Designing a minibinder against a Bacteroidaceae DUF4847 domain-containing protein

A phenylalanine on one of the target's helices is the landmark of this site, with acidic residues and a lysine along the same helix and a largely polar loop alongside. The target is a DUF4847 domain-containing protein from Bacteroidaceae, and the binder is a 90-residue miniprotein. All the complexes are computed models, and every outcome is a prediction drawn from them, with nothing measured.

Target sequence: MMKYKLFALLAAILLLAGCNNEDDVLEIFTGKTWKLTYIAAENSHEQYNFWSNDKESEQSFSALKQEGTFIVTFEGTNLNNAVGGTFNAKGINATIDGEWNANGGSHEMSTAKTHVSISERDKLAQAFVTGLQNAIRYGGDDSNLYIYYEDKDGTVKRMNFKAQ

Starting binder: MKKTVQVRLPNLTESQMNLSDNFLILLKIKKELGGKVDILNQHYLDEEEGSFYFKADVKSEEALEKLKKAVKEKMDVEVKEEDVEVLSED

In silico complex, binder last:
């Protein structure tokens, strides 16, 4: 019957209109713990050199290897076509918490009201804190999260995370 | 004087697919080789290929061979001629 086909088409259209980029943002960001793997310059796939010597880099990577360091979790909701909420993170010594928001269409994000419990001494930990404070856009899927940030040197860098 | 090479560590096991662990081992190798090899901080893990890439400055072909030998000893990875790309030479 013509009415059944039209009704099925309208139902399919409503399902498409009900699916939005903001639900995809929540599926990426929330429901898991993100562990940092490395930080690269915006257009590079290689670890950026934050260090002046081998002792500094060895300390950073040894700390990164430890369980429970360089992690972030996001909590949030899709309300009034906005996606955002709170985040909590751990560097080496510092805890970091604040607010986040993200746009599913543009892939822009930002963070606000960031509180850092103590200053980090480690250069990778300092970069991690800066990245959470100065996030500007994101990418990823359910197992990979990329957070781009404006670094203090005026360049954009990318934090690379794996889901735990 | 010296060459900058990119070295591929191919066919990594799942336990070897860890960027920080691999780099820490390379720093131990650098220390063992006593300045004949400088391991650069530019490195990456290609998950799809199952390979890890790093860059090094080597002062001689002998230093390069020592690097390959140390990688085999510490990581159980054989670095073949095809796994080494010369990026620059002094």
């Amino acid at each position: 019957m013509m009415k059944y086909k039209l009704f099925a088409l309208l139902a399919a259209i409503l399902l498409l209109a009900g699916c939005n980029n903001e639900d995809d943002v929540l599926e990426i960001f929330t429901g898991k713990t993100w562990k940092l793997t490395y930080i690269a310059a915006e257009n590079s796939h290689e670890q950026y050199n934050f260090w002046s010597n081998d002792k500094e880099s060895e300390q950073s990577f040894s700390a990164l290897k430890q369980e429970g360091t360089f992690i972030v979790t996001f909590e949030g909701t899709n309300l009034n076509n906005a996606v955002g909420g709170t985040f909590n993170a751990k560097g080496i010594n510092a805890t970091i918490d604040g607010e986040w928001n993200a746009n599913g269409g543009s892939h822009e994000m930002s963070t606000a009201k960031t509180h850092v419990s103590i200053s980090e001494r480690d250069k990778l930990a300092q970069a991690f804190v800066t990245g959470l404070q100065n996030a500007i856009r994101y990418g990823g899927d359910d197992s990979n999260l990329y957070i781009y940030y404006e670094d203090k040197d005026g360049t954009v860098k990318r934090m690379n995370f794996k889901a735990q | 004087m010296k060459k900058t090479v990119q070295v591929r560590l191919p066919n990594l096991t799942e336990s070897q697919m860890n960027l920080s662990d691999n780099f820490l081992i390379l720093l131990k190798i650098k220390k063992e080789l006593g300045g004949k090899v400088d391991i650069l901080n530019q490195h990456y893990l290609d998950e799809e290929e199952g390979s890890f890439y790093f860059k090094a400055d080597v002062k001689s072909e002998e230093a390069l061979e020592k690097l390959k030998k140390a990688v085999k000893e510490k990581m159980d990875v054989e670095v073949k001629e095809e796994d080494v790309e010369v990026l620059s030479e002094d």

That phenylalanine is F61. The binder's first helix lies against it and the neighbouring D54, E58 and K65, while binder residues 41 to 44 run along the target loop from H45 to W51.

1. The first candidate is N41S+K55N. The binder's loop residue N41 hydrogen-bonds to target N49 and rests against W51, and K55, on a strand, forms a salt bridge with target E46. The modelled interface deteriorates sharply, leaving no reliable placement for the binder. Serine shortens the reach and asparagine removes the charge, and either loss could be responsible.

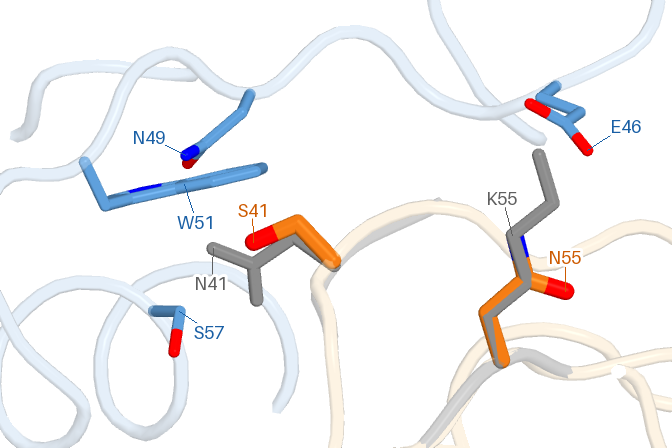
N41S+K55N laid onto the earlier pose near target E46, N49 and W51, with old side chains gray, new ones orange and target residues blue. Throughout, dashed lines are the polar contacts of just the one model drawn; only those that persist from model to model count as bonds in the text.

2. D21Y+Q42H changes a helix aspartate that pairs with target K65 and a loop glutamine that leans on target E46. Here the modelled interface deteriorates greatly, and the binding mode becomes uncertain. Two flexible or charged side chains give way to rings, which may fit poorly, but their effects cannot be separated.

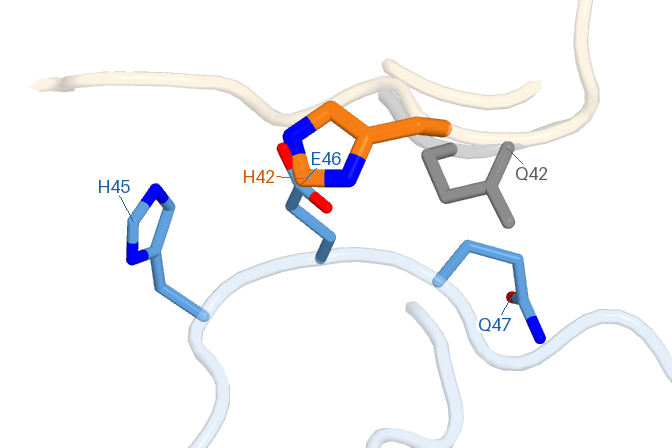
Q42H laid onto the earlier pose, beside target H45, E46 and Q47.

3. H43D replaces a binder loop histidine that shares a backbone hydrogen bond with target Q47 and lies against Q47 and F61. The result is a severe deterioration of the modelled interface, with no convincing docked position. Aspartate could still make the backbone bond, so the likely trouble is a small, charged group where a ring covered F61.

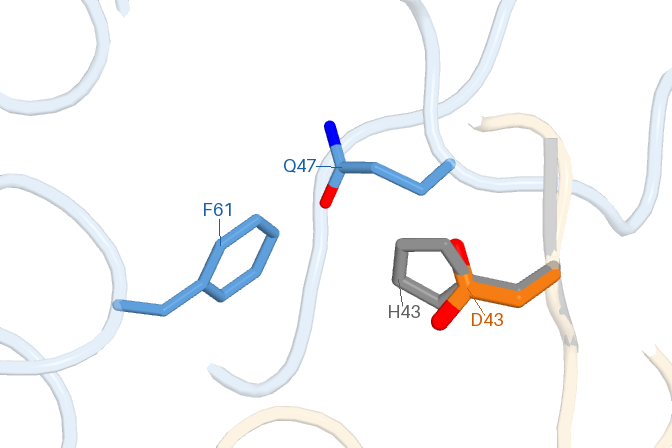
H43D laid onto the earlier pose, with target Q47 and F61.

4. N41R+Q42N alters adjacent binder residues, the first touching target N49 and W51 and the second E46. The modelled interface improves, and this becomes the best design so far. R41 keeps the old contacts, reaches target N53 and forms a salt bridge with D54, whereas N42 only brushes the target loop. Binder L27 also comes against D54. A long cation meeting an acidic helix is the plausible explanation, though neither substitution is tested alone.

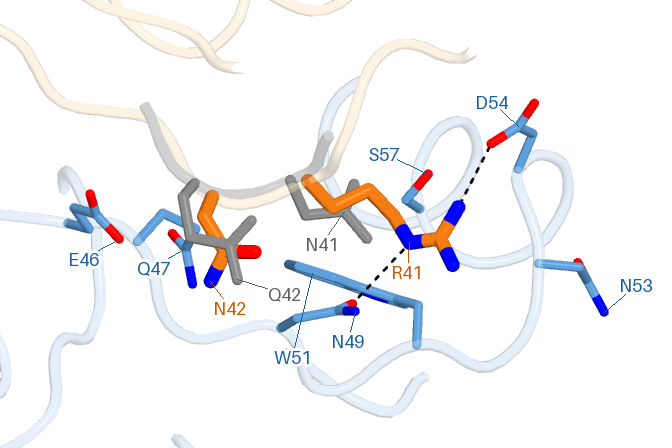
N41R+Q42N among target E46, N49, W51, N53 and D54.

5. D21R reverses the charge of the binder aspartate paired with target K65. The modelled interface is essentially unchanged, and the substitution is not kept. Arginine loses the salt bridge and only grazes the lysine. This suggests that the pair contributes little, perhaps because solvent screens it and a flexible arginine can turn away.

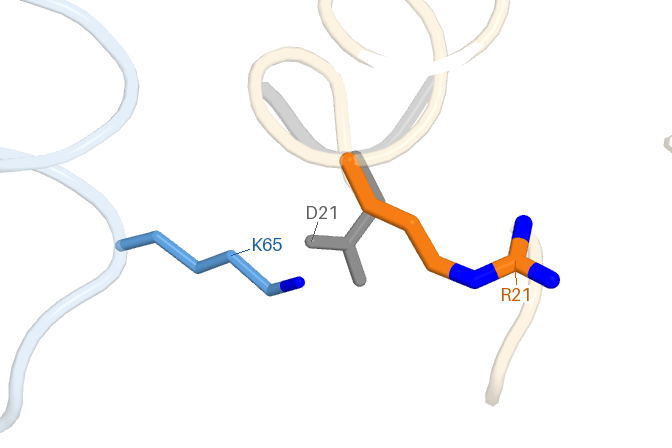
D21R next to target K65.

6. Next is S20D, at a small residue of the binder helix that touches target F61. The modelled interface deteriorates drastically, and the binder no longer has a dependable position. A carboxylate against an aromatic ring would probably give up water without finding a partner, and it needs more room than serine.

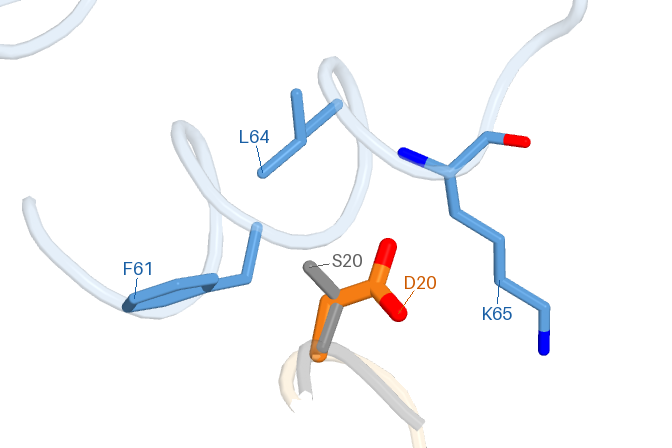
S20D near target F61, L64 and K65.

7. F23Y adds a hydroxyl to a ring on the binder helix that now contacts target S57 and F61. The modelled interface improves greatly, making this the best design so far. Y23 retains both contacts and hydrogen-bonds to S57. Binder R41 meanwhile trades its bond to target N49 for bonds to S57 and the N53 backbone. The hydroxyl seems to complete a small polar network without sacrificing aromatic contact, and the gain comes even though binder D38 now lies near the like-charged target D54.

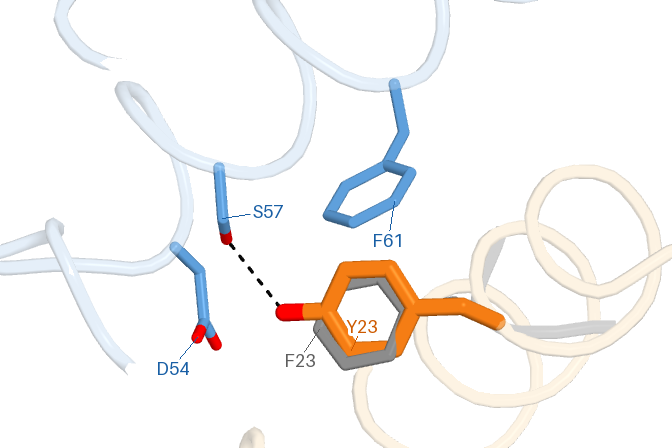
F23Y with target D54, S57 and F61.

8. Y23M+E47P replaces that tyrosine, which engages target S57 and F61, and a binder loop glutamate paired with target K162. A large deterioration of the modelled interface follows. M23 touches only F61, and P47 makes no lasting contact. Binder R41 leaves target S57 and the N53 backbone to bond with N49 and the W51 backbone. This fits the idea that tyrosine organizes the network, but the lost salt bridge or proline's stiffness may also matter.

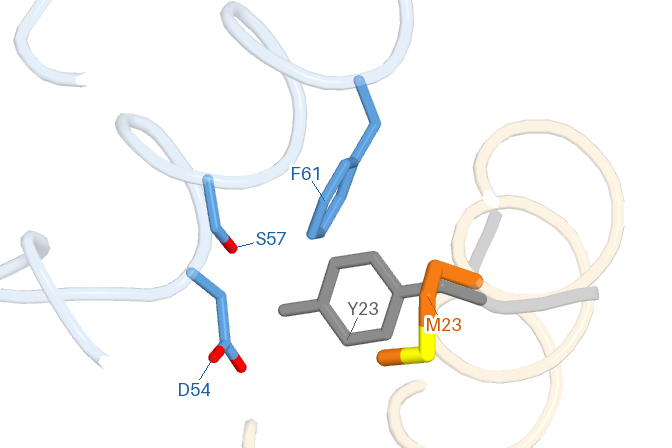
Y23M with target D54, S57 and F61.

9. D21E+L27V lengthens the binder acid facing target K65 and shortens a helix leucine lying across target D54 and E58. The modelled interface deteriorates markedly. E21 preserves the salt bridge, while V27 reaches only E58. Valine is the likelier cause, since it covers less surface and is less comfortable in a helix, but the paired change leaves this unproven.

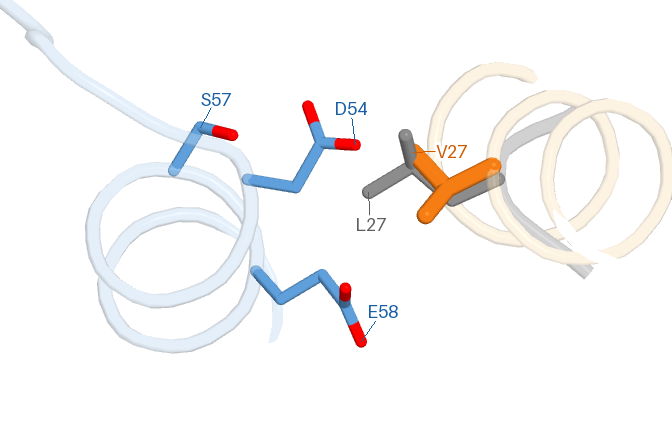
L27V beside target D54, S57 and E58.

10. S20L puts a hydrophobic side chain in place of the binder serine next to target F61. With it, the modelled interface deteriorates substantially. L20 itself touches target F61, L64 and K65, but binder L19 and L24 both lose F61. The leucine appears to wedge its neighbours away. Taken with S20D, this suggests that space is tight here for charged and nonpolar groups alike.

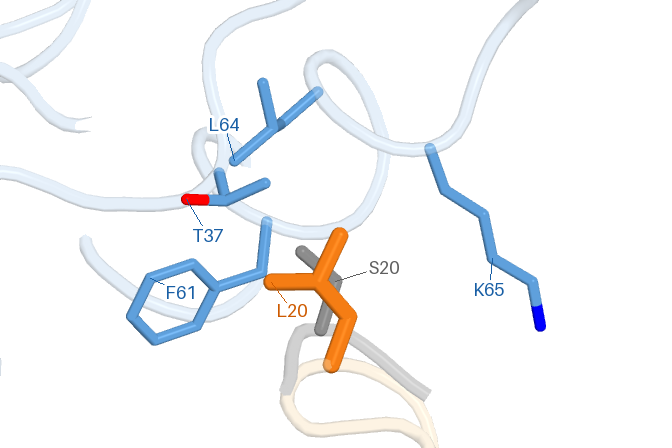
S20L among target T37, F61, L64 and K65.

11. D21Y+R41N changes the partner of target K65 and restores the binder's original asparagine at 41, where arginine contacts target N49, W51, N53, D54 and S57. The modelled interface deteriorates steeply, and no trustworthy arrangement emerges. Losing the arginine's network is an attractive explanation. However, D21Y also appears in candidate 2, which fares similarly, so the tyrosine may be harmful in itself.

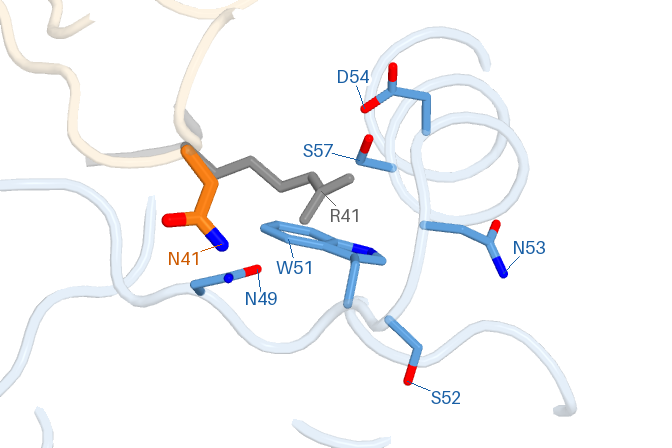
R41N laid onto the earlier pose, with target N49, W51, N53, D54 and S57.

12. L19S trims a leucine of the binder helix that touches target Y38 and F61. The modelled interface holds about level, and leucine stays. Serine makes no persistent contact, so the leucine's packing looks dispensable, possibly because other binder residues still cover F61.

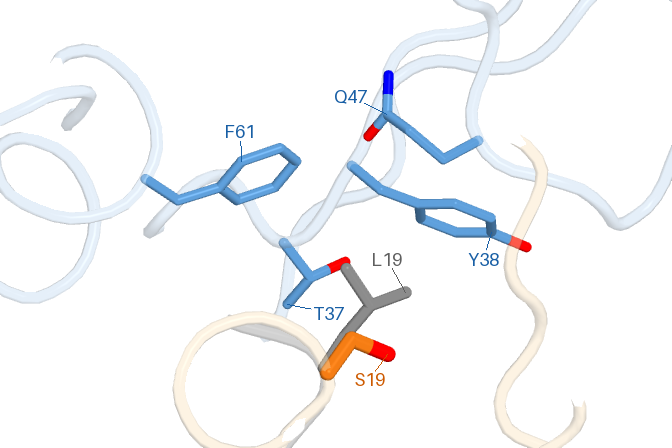
L19S near target T37, Y38 and F61.

13. H43F swaps the binder histidine, with its backbone bond to target Q47 and its contacts with Q47 and F61, for a nonpolar ring. This time the modelled interface improves, giving a new best design so far. F43 keeps the same contacts, and binder N42 adds a hydrogen bond to the Q47 backbone. Aspartate, histidine and phenylalanine fare progressively better here, suggesting that target F61 prefers a nonpolar, aromatic neighbour.

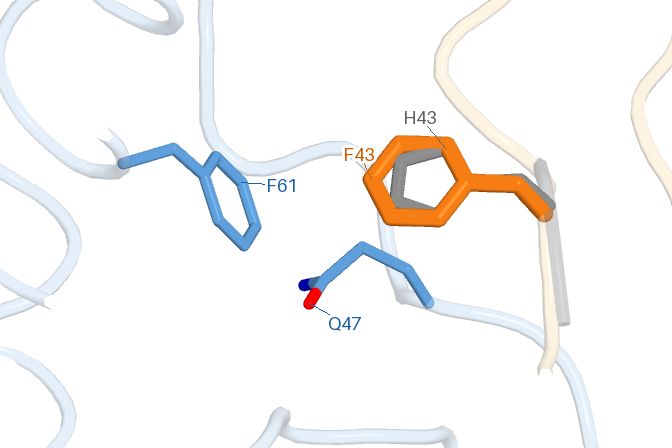
H43F with target Q47 and F61.

14. L27K places a positive charge where the binder leucine spans target D54 and E58. The modelled interface deteriorates by a wide margin. K27 touches both acids and forms a salt bridge with D54, but binder R41 loses its bonds to target S57 and the N53 backbone. Target D54 already pairs with binder K30 and R41, so another cation may crowd it and disturb the arginine.

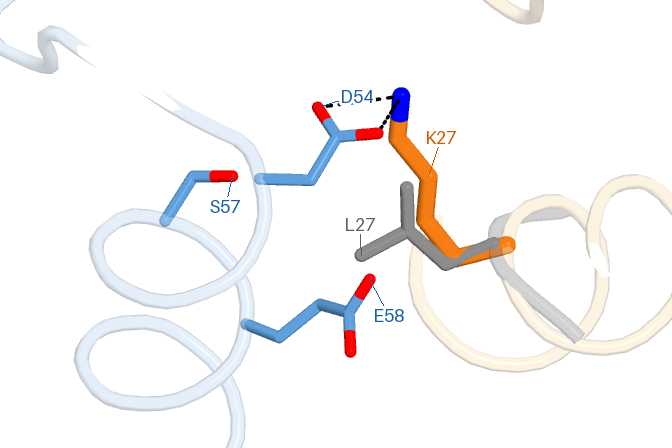
L27K facing target D54, S57 and E58.

15. L24Q makes a polar residue of the binder helix leucine that rests against target E58, F61 and K65. The modelled interface deteriorates. Q24 hydrogen-bonds to target S62 and the E58 backbone but gives up the leucine's packing, and binder R41 loses its bond to the target N53 backbone. The new bonds apparently do not repay the lost nonpolar cover on F61.

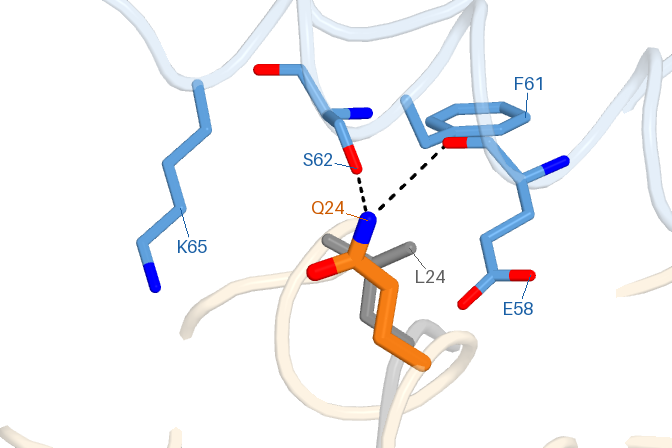
L24Q with target E58, F61, S62 and K65.

The best design overall is candidate 13, carrying F23Y+N41R+Q42N+H43F. Its modelled interface is confidently predicted and greatly improved over the start.

Final binder: MKKTVQVRLPNLTESQMNLSDNYLILLKIKKELGGKVDILRNFYLDEEEGSFYFKADVKSEEALEKLKKAVKEKMDVEVKEEDVEVLSED

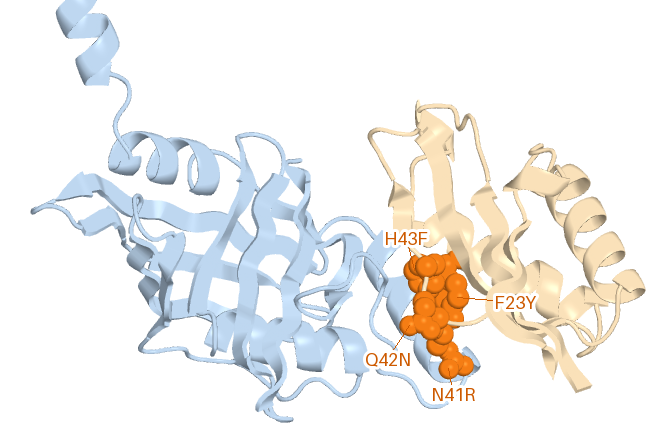
The final complex, with the target pale blue, the binder pale orange and side chains that differ from the start as orange spheres.

The predictions favor a binder that surrounds target F61 with rings and nonpolar side chains: tyrosine at 23, leucine at 24 and phenylalanine at 43, with a small serine at 20 leaving them room. Beside this patch, they favor the Y23 hydroxyl and a long arginine at 41 meeting at target S57, with the arginine also reaching N53 and D54. Leucine is preferred at binder position 27, despite the acids opposite it.

Binder N42 and F43 hold the target loop through backbone bonds at Q47. The salt bridges from binder K30, K31, E47 and K55 to target D54, E58, K162 and E46, respectively, remain, though none is tested alone. Binder positions 19 and 21 look more forgiving, with tyrosine at 21 still suspect. The models argue against acids at 20 or 43, bulk at 20, lysine at 27, and trading the packing around target F61 for extra hydrogen bonds.